The target is an HPt domain-containing protein from Burkholderiales, and the sequence shown may be just one domain of it. Its binding site is mostly helical, mixing hydrophobic side chains and small serines with several arginines and a loop asparagine.

Target sequence: MLDPEAIRRLRELDPSGGNKLLERVVAAFSNSLDRLLPDLAQARETDPPDFTVIRHVTHTLKSSSASLGATALSARCGDIETLAREGRDEGLSAQLDAMLQDIQQVRAALAALL

The binder is an 88-residue minibinder that meets this site with its first and third helices.

Starting sequence: STEAELIMDALLDDVIEQVDELIEKYGPSELLREERRLAERAAAALAAGDNSRAVRAYAQLAAAVDATKAGDDERARRILEKVRRILN

Backbone model:
């Protein structure tokens, strides 16, 4: 779910829609996912998983999701980033699966705004 | 507001990242260096509190990078002339 206040303030930066700011924000997030999710999938294939890649992916998504008001996704990215920074793989795969579900919900919510 | 400024900062960082990826893939060029330089100037306008200028510059910079990715360097250069006017 997206924080309506974050979306409202973004719309206020481009009130006419003439700069296509909202559309570009949504596209930027989708492009970031297109780059990061294949890297994440590959990082999960090894034992132990590639914590450096997982940390990078979750750090990036933490910031971008927070910017969009996707607060639950951002918090989960932060939790996973901490596990990866500490090299802890217990429960990591389940947390990554939940993150991927959160991402799908955010993508659907963003598409509905357009 | 602070939330809007964070969003704009992230968007300008994304432009810079895209330009750096193009430089890594294809090598530097006068066009790519100028795109990067103007994105940094737009980020400076945002840091100085000029949100309206930063939003207008961002929109044109994103379009210029899109034109560069499409191989339309002439269009990218014309768009960058608009960015210079916005930021001057």
């Amino acid at each position: 779910m997206l924080d309506p206040e974050a979306i409202r303030r973004l719309r206020e930066l481009d009130p006419s829609g003439g700069n296509k700011l909202l559309e570009r924000v949504v596209a930027a997030f989708s492009n970031s996912l297109d780059r990061l999710l294949p890297d994440l999938a590959q990082a999960r294939e090894t034992d132990p998983p590639d914590f450096t890649v997982i940390r990078h992916v979750t750090h990036t998504l933490k910031s971008s999701s927070a910017s969009l008001g996707a607060t639950a996704l951002s918090a989960r990215c932060g939790d996973i980033e901490t596990l990866a920074r500490e090299g802890r793989d217990e429960g990591l795969s389940a947390q990554l699966d939940a993150m991927l579900q959160d991402i799908q919900q955010v993508r659907a919510a963003l598409a509905a705004l357009l | 507001s602070t939330e809007a400024e964070l969003i704009m900062d992230a968007l300008l960082d994304d432009v810079i990242e895209q330009v750096d990826e193009l430089i890594e893939k294809y090598g530097p060029s006068e066009l790519l260096r100028e795109e990067r330089r103007l994105a940094e100037r737009a980020a400076a306008a945002l840091a100085a509190g000029d949100n309206s200028r930063a939003v207008r510059a961002y929109a044109q910079l994103a379009a210029a990078v899109d034109a560069t990715k499409a191989g339309d360097d002439e269009r990218a250069r014309r768009i960058l002339e608009k960015v210079r006017r916005i930021l001057n």

All structures here are computed, and every effect on binding is an estimate that no experiment has tested. Each variant is made from the best design so far, called the template. Mutations are always in the binder, and the target's residues are marked as such.

What happens with Glu21 to Leu, which removes a salt bridge between the binder's first helix and target Arg35?

Prediction: The variant ranks about the same, so the template stays. Leu21 only grazes the arginine, which suggests that this salt bridge contributes little.

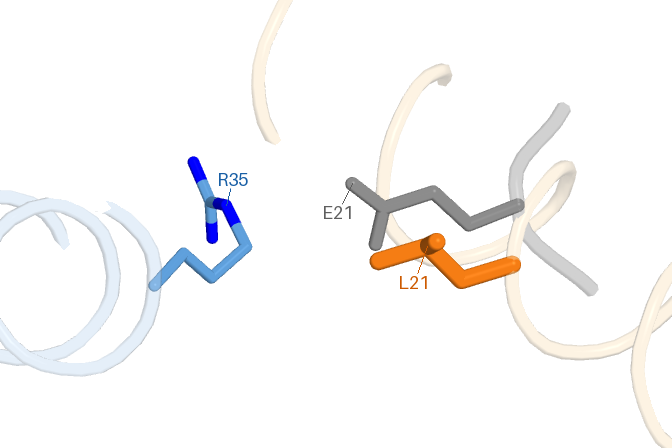
Glu21 to Leu beside target Arg35, with the old side chain gray, the new one orange and target residues blue. Each close-up shows one of several predicted models, with close polar atoms joined by dashes; the text follows the consensus of the predictions, so the two can differ.

What about Glu3 to Gln together with Glu17 to His? Both lie in the first helix, where Glu3 rests against target Arg9 and Glu17 just reaches target Arg35.

Prediction: The pair is far superior by the score and becomes the template. Gln3 nestles against target Ala6 and Ser67, hydrogen bonding to their backbones and to target Arg9, while His17 lies against target Arg35. Among other shifts, binder Asp14 gains a hydrogen bond to target Asn31, and Glu21 loses its salt bridge. An amide can donate hydrogen bonds as well as accept them, which may suit this spot, but the mutations share the credit.

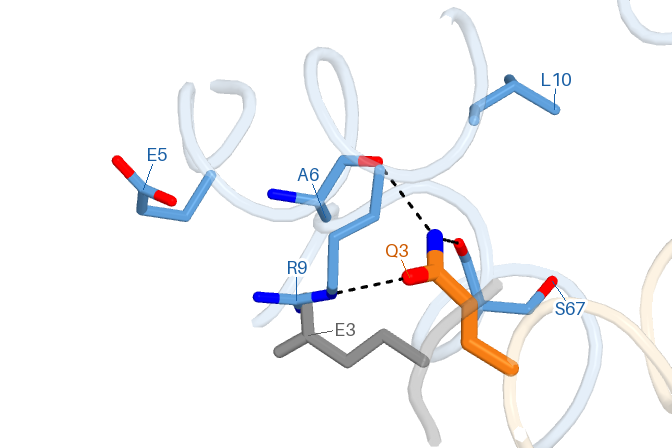
Glu3 to Gln, with target Ala6, Arg9, Leu10 and Ser67.

In the third helix, Ala59 sits against Asn19 in a target loop. How does Ala59 to Asn fare?

Prediction: It ranks better and is carried forward. Asn59 makes only glancing contact with target Asn19, so the local picture does not explain the gain. Elsewhere, binder Asp13 forms a salt bridge with target Arg35, and Tyr58 leaves target Leu21.

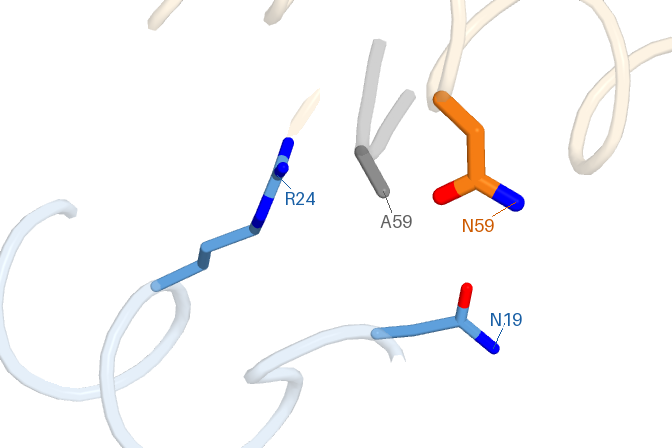
Ala59 to Asn, with target Asn19 and Arg24.

Suppose that residue, lightly touching target Asn19, takes on a negative charge. What follows from Asn59 to Asp?

Prediction: Modelled affinity decreases sharply, and Asn59 stays. Asp59 forms a salt bridge with target Arg24, but binder Ile7 loses its contacts with target Val25 and Ser67. The new pairing may shift the binder at the expense of first-helix packing.

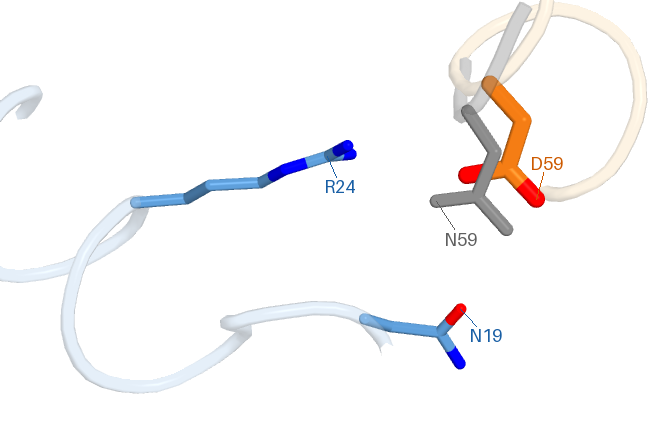
Asn59 to Asp, with target Asn19 and Arg24.

One turn along, Ala62 brushes target Arg24. What does Ala62 to Asp do?

Prediction: This variant is inferior by the score and is set aside. Target Arg24 gains a salt bridge from Asp62 and a hydrogen bond from binder Asn59, yet Ile7 parts from target Val25. The added polar contacts apparently fail to repay the lost hydrophobic one.

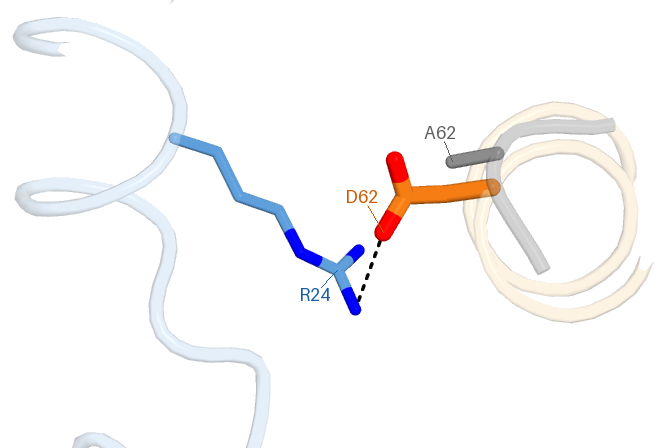
Ala62 to Asp beside target Arg24.

Gln3 hydrogen bonds to target Arg9 and the backbones of target Ala6 and Ser67. What comes of Gln3 to Ser, another polar residue?

Prediction: It ranks far worse, and the template keeps Gln3. Serine scarcely reaches target Arg9 and Ser67 and is probably too short to make those hydrogen bonds. Binder Asp13 also loses its salt bridge, although Tyr58 regains target Leu21.

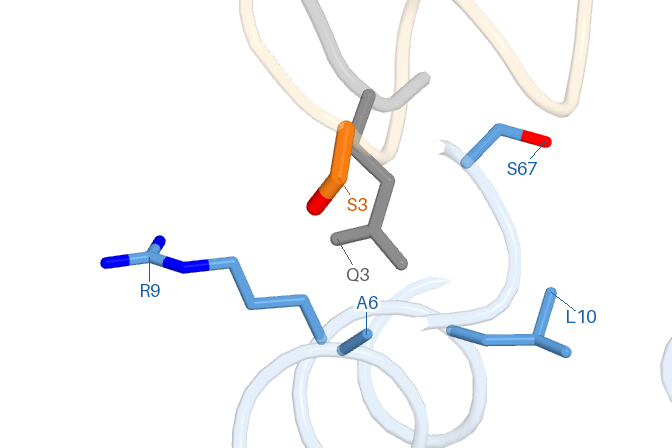
Gln3 to Ser, with target Ala6, Arg9, Leu10 and Ser67.

Ala63, in the third helix, has no consistent contact with the target. Does Ala63 to Glu matter?

Prediction: The mutation is expected to enhance affinity and joins the template. Glu63 forms a salt bridge with target Arg24 and, unlike the aspartates at 59 and 62, costs no other contacts. Its position and longer reach likely let it meet the arginine without disturbing the fit.

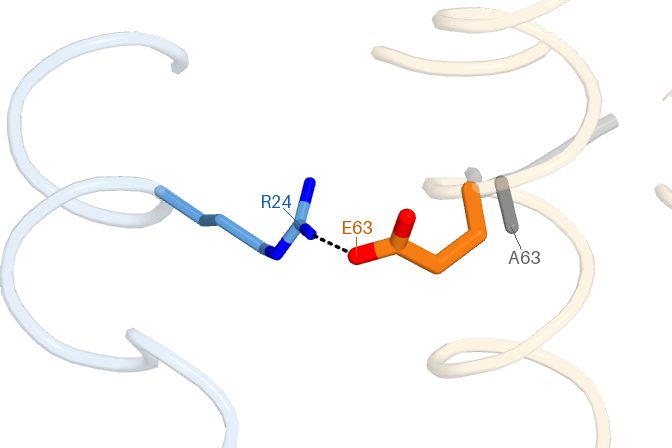
Ala63 to Glu beside target Arg24.

Ala10, in the first helix, also lacks a regular partner on the target. What is the effect of Ala10 to Leu?

Prediction: Computed affinity increases, and Leu10 is kept. It settles against target Ala28, Phe29 and Ser64, plausibly burying a largely nonpolar patch that alanine is too small to cover.

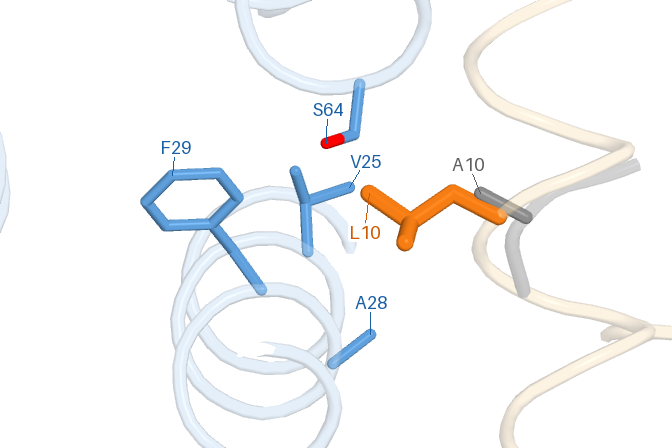
Ala10 to Leu, with target Val25, Ala28, Phe29 and Ser64.

How do Gln3 to Val and Leu6 to Met fare together? Gln3 holds its hydrogen bonds to target Ala6, Arg9 and Ser67, while Leu6, a turn away, leans on that same serine.

Prediction: The variant ranks worse, and neither mutation is retained. Met6 contacts target Ala66 and Ser67, but Val3 only skims the serine, and its side chain cannot hydrogen bond. That loss is the likelier cause, given the result with Ser3, though the pair does not isolate it.

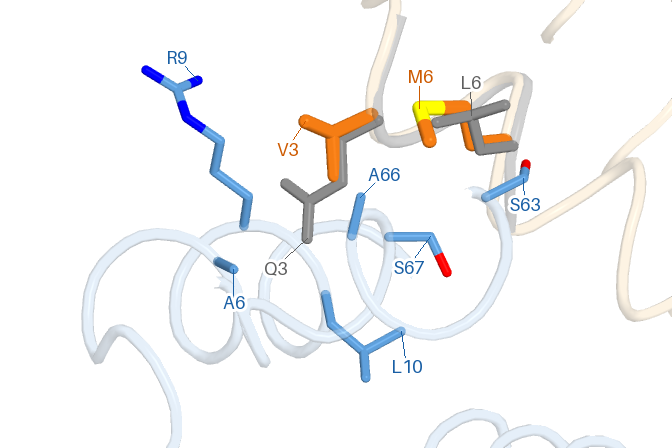
Gln3 to Val and Leu6 to Met, with target Ala6, Arg9, Ala66 and Ser67.

What about Asn51 to Val with Asn59 to Leu, both in the third helix? Asn51 has no lasting target contact, and Asn59 now rests on target Asn19.

Prediction: The combination is superior by the score and becomes the template. Val51 remains off the interface, while Leu59 lies against target Asn19. Leucine may fit the loop better or stabilize the binder's helix, but the contacts do not show which mutation is responsible.

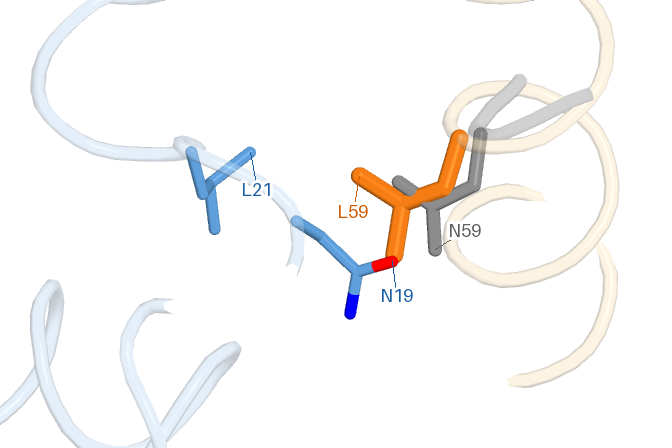
Asn59 to Leu, with target Asn19 and Leu21.

Leu6 still leans on target Ser67. What happens when Leu6 to Glu puts a charge there?

Prediction: Expected affinity is essentially unchanged, and Leu6 stays. Glu6 makes faint contact with target Ser63, Ala66 and Ser67, suggesting that close hydrophobic packing matters little at this position.

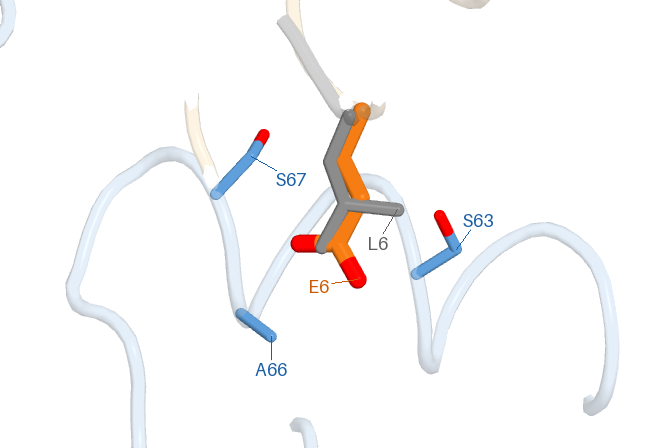
Leu6 to Glu, with target Ser63, Ala66 and Ser67.

In the current template, Ala4 of the first helix has no stable contact with the target. Where does Ala4 to Glu rank?

Prediction: It is about level with the template and is not adopted. Glu4 reaches target Leu13, but a charged side chain presumably gains little from meeting a nonpolar one.

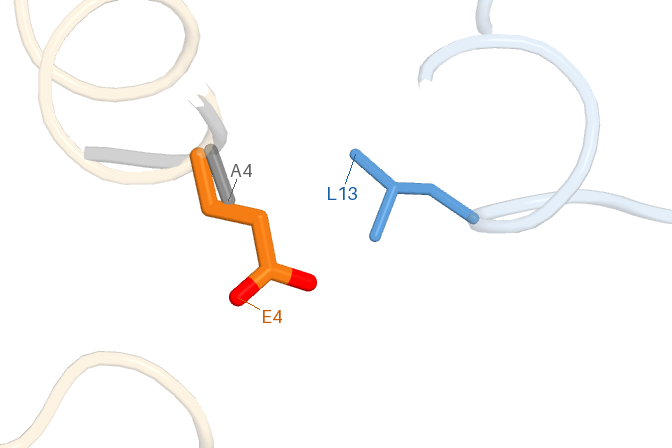
Ala4 to Glu beside target Leu13.

Asp14, in the first helix, touches target Ala28 and hydrogen bonds to target Asn31. What does Asp14 to Gln bring?

Prediction: It is expected to reduce affinity, so Asp14 remains. Gln14 contacts both residues but hydrogen bonds to target Arg35 instead, and binder Ala62 loses touch with target Arg24. The shorter, charged aspartate may better suit a place between an asparagine and an arginine.

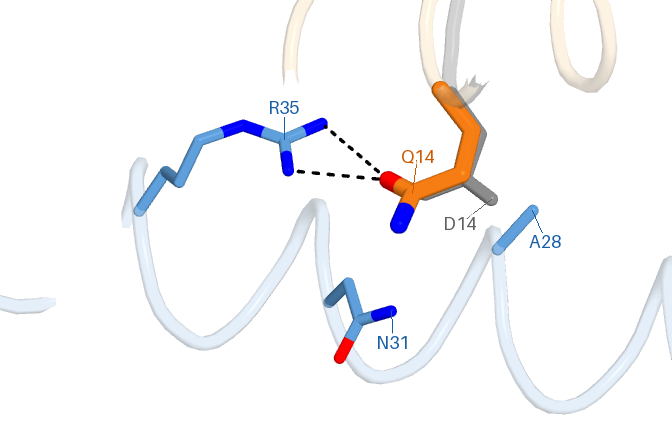
Asp14 to Gln, with target Ala28, Asn31 and Arg35.

Ile7, in the first helix, fits against target Leu10, Val25 and Ser67. How does Ile7 to Val, one carbon smaller, compare?

Prediction: The two are about equal by the score, and Ile7 is retained. Val7 keeps target Leu10 and Ser67 but misses Val25. That contact seems dispensable, so its loss alone is unlikely to explain the earlier Asp62 result.

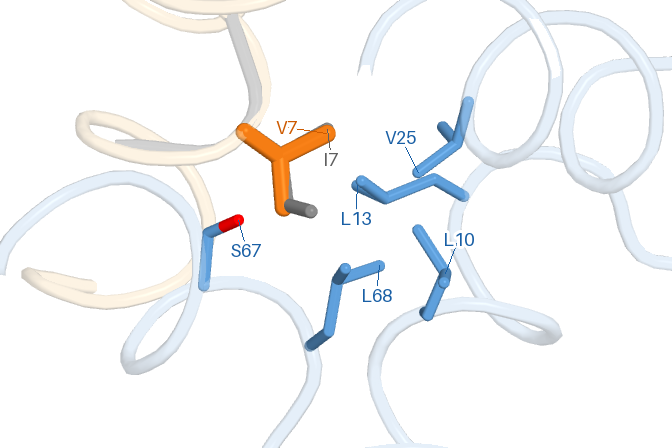
Ile7 to Val, with target Leu10, Val25 and Ser67.

Leu59 lies against target Asn19. What is the result of Leu59 to Ser?

Prediction: Modelled affinity decreases, and leucine stays. Ser59 still contacts the asparagine, so the difference may lie in how much surface is covered or in leucine's stronger preference for a helix.

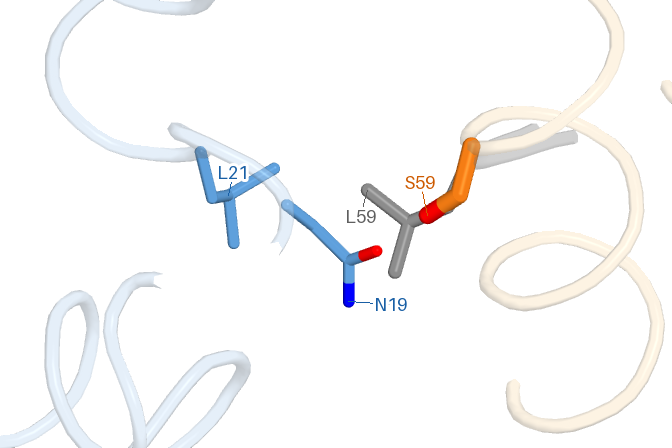
Leu59 to Ser, with target Asn19 and Leu21.

What follows from Leu6 to Phe with Leu11 to Ser? In the first helix, Leu6 touches target Ser67, and Leu11 sits against target Arg24 and Val25.

Prediction: The ranking hardly moves, and the template stands. Phe6 rests on target Ser63, while Ser11 just grazes target Val25 and Ala28. Binder Asp14 gains packing with target Asn31 and a salt bridge with target Arg35, and Tyr58 meets target Leu21. Gains and losses may be cancelling.

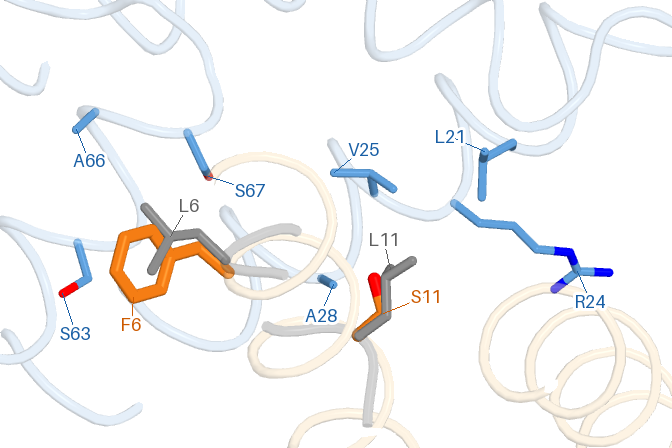
Leu6 to Phe and Leu11 to Ser, with target Arg24, Val25, Ala28, Ser63 and Ser67.

The best design overall is this template, carrying Glu3 to Gln, Ala10 to Leu, Glu17 to His, Asn51 to Val, Ala59 to Leu and Ala63 to Glu. It ranks far better than the start, and its interface is predicted with confidence.

Final sequence: STQAELIMDLLLDDVIHQVDELIEKYGPSELLREERRLAERAAAALAAGDVSRAVRAYLQLAEAVDATKAGDDERARRILEKVRRILN

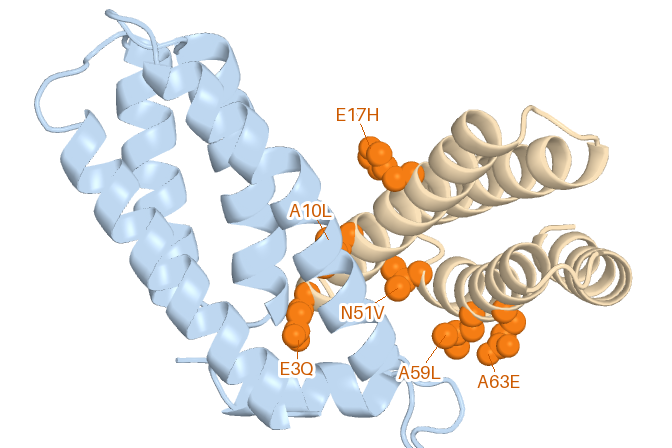
The final complex, with the target pale blue, the binder pale orange and side chains that differ from the start as orange spheres.

What, then, does this target want from a binder? In the first helix, the predictions favor glutamine at position 3, hydrogen bonding to target Arg9 and the backbones of target Ala6 and Ser67. They favor leucine at 10 against target Ala28, Phe29 and Ser64, and aspartate at 14 beside target Asn31, with isoleucine or valine serving at 7. Binder Asp13 and His17 meet target Arg35, though neither is tested alone, while positions 4, 6 and 21 appear tolerant.

In the third helix, the predictions favor a sizeable uncharged residue such as leucine at 59, against target Asn19, and glutamate at 63, which joins binder Tyr58, Ala62 and Asp66 around target Arg24. They argue against short side chains at 3, glutamine at 14, serine at 59, and aspartate at 59 or 62. A salt bridge to target Arg24 is expected to help only when it is placed so that the rest of the interface keeps its fit.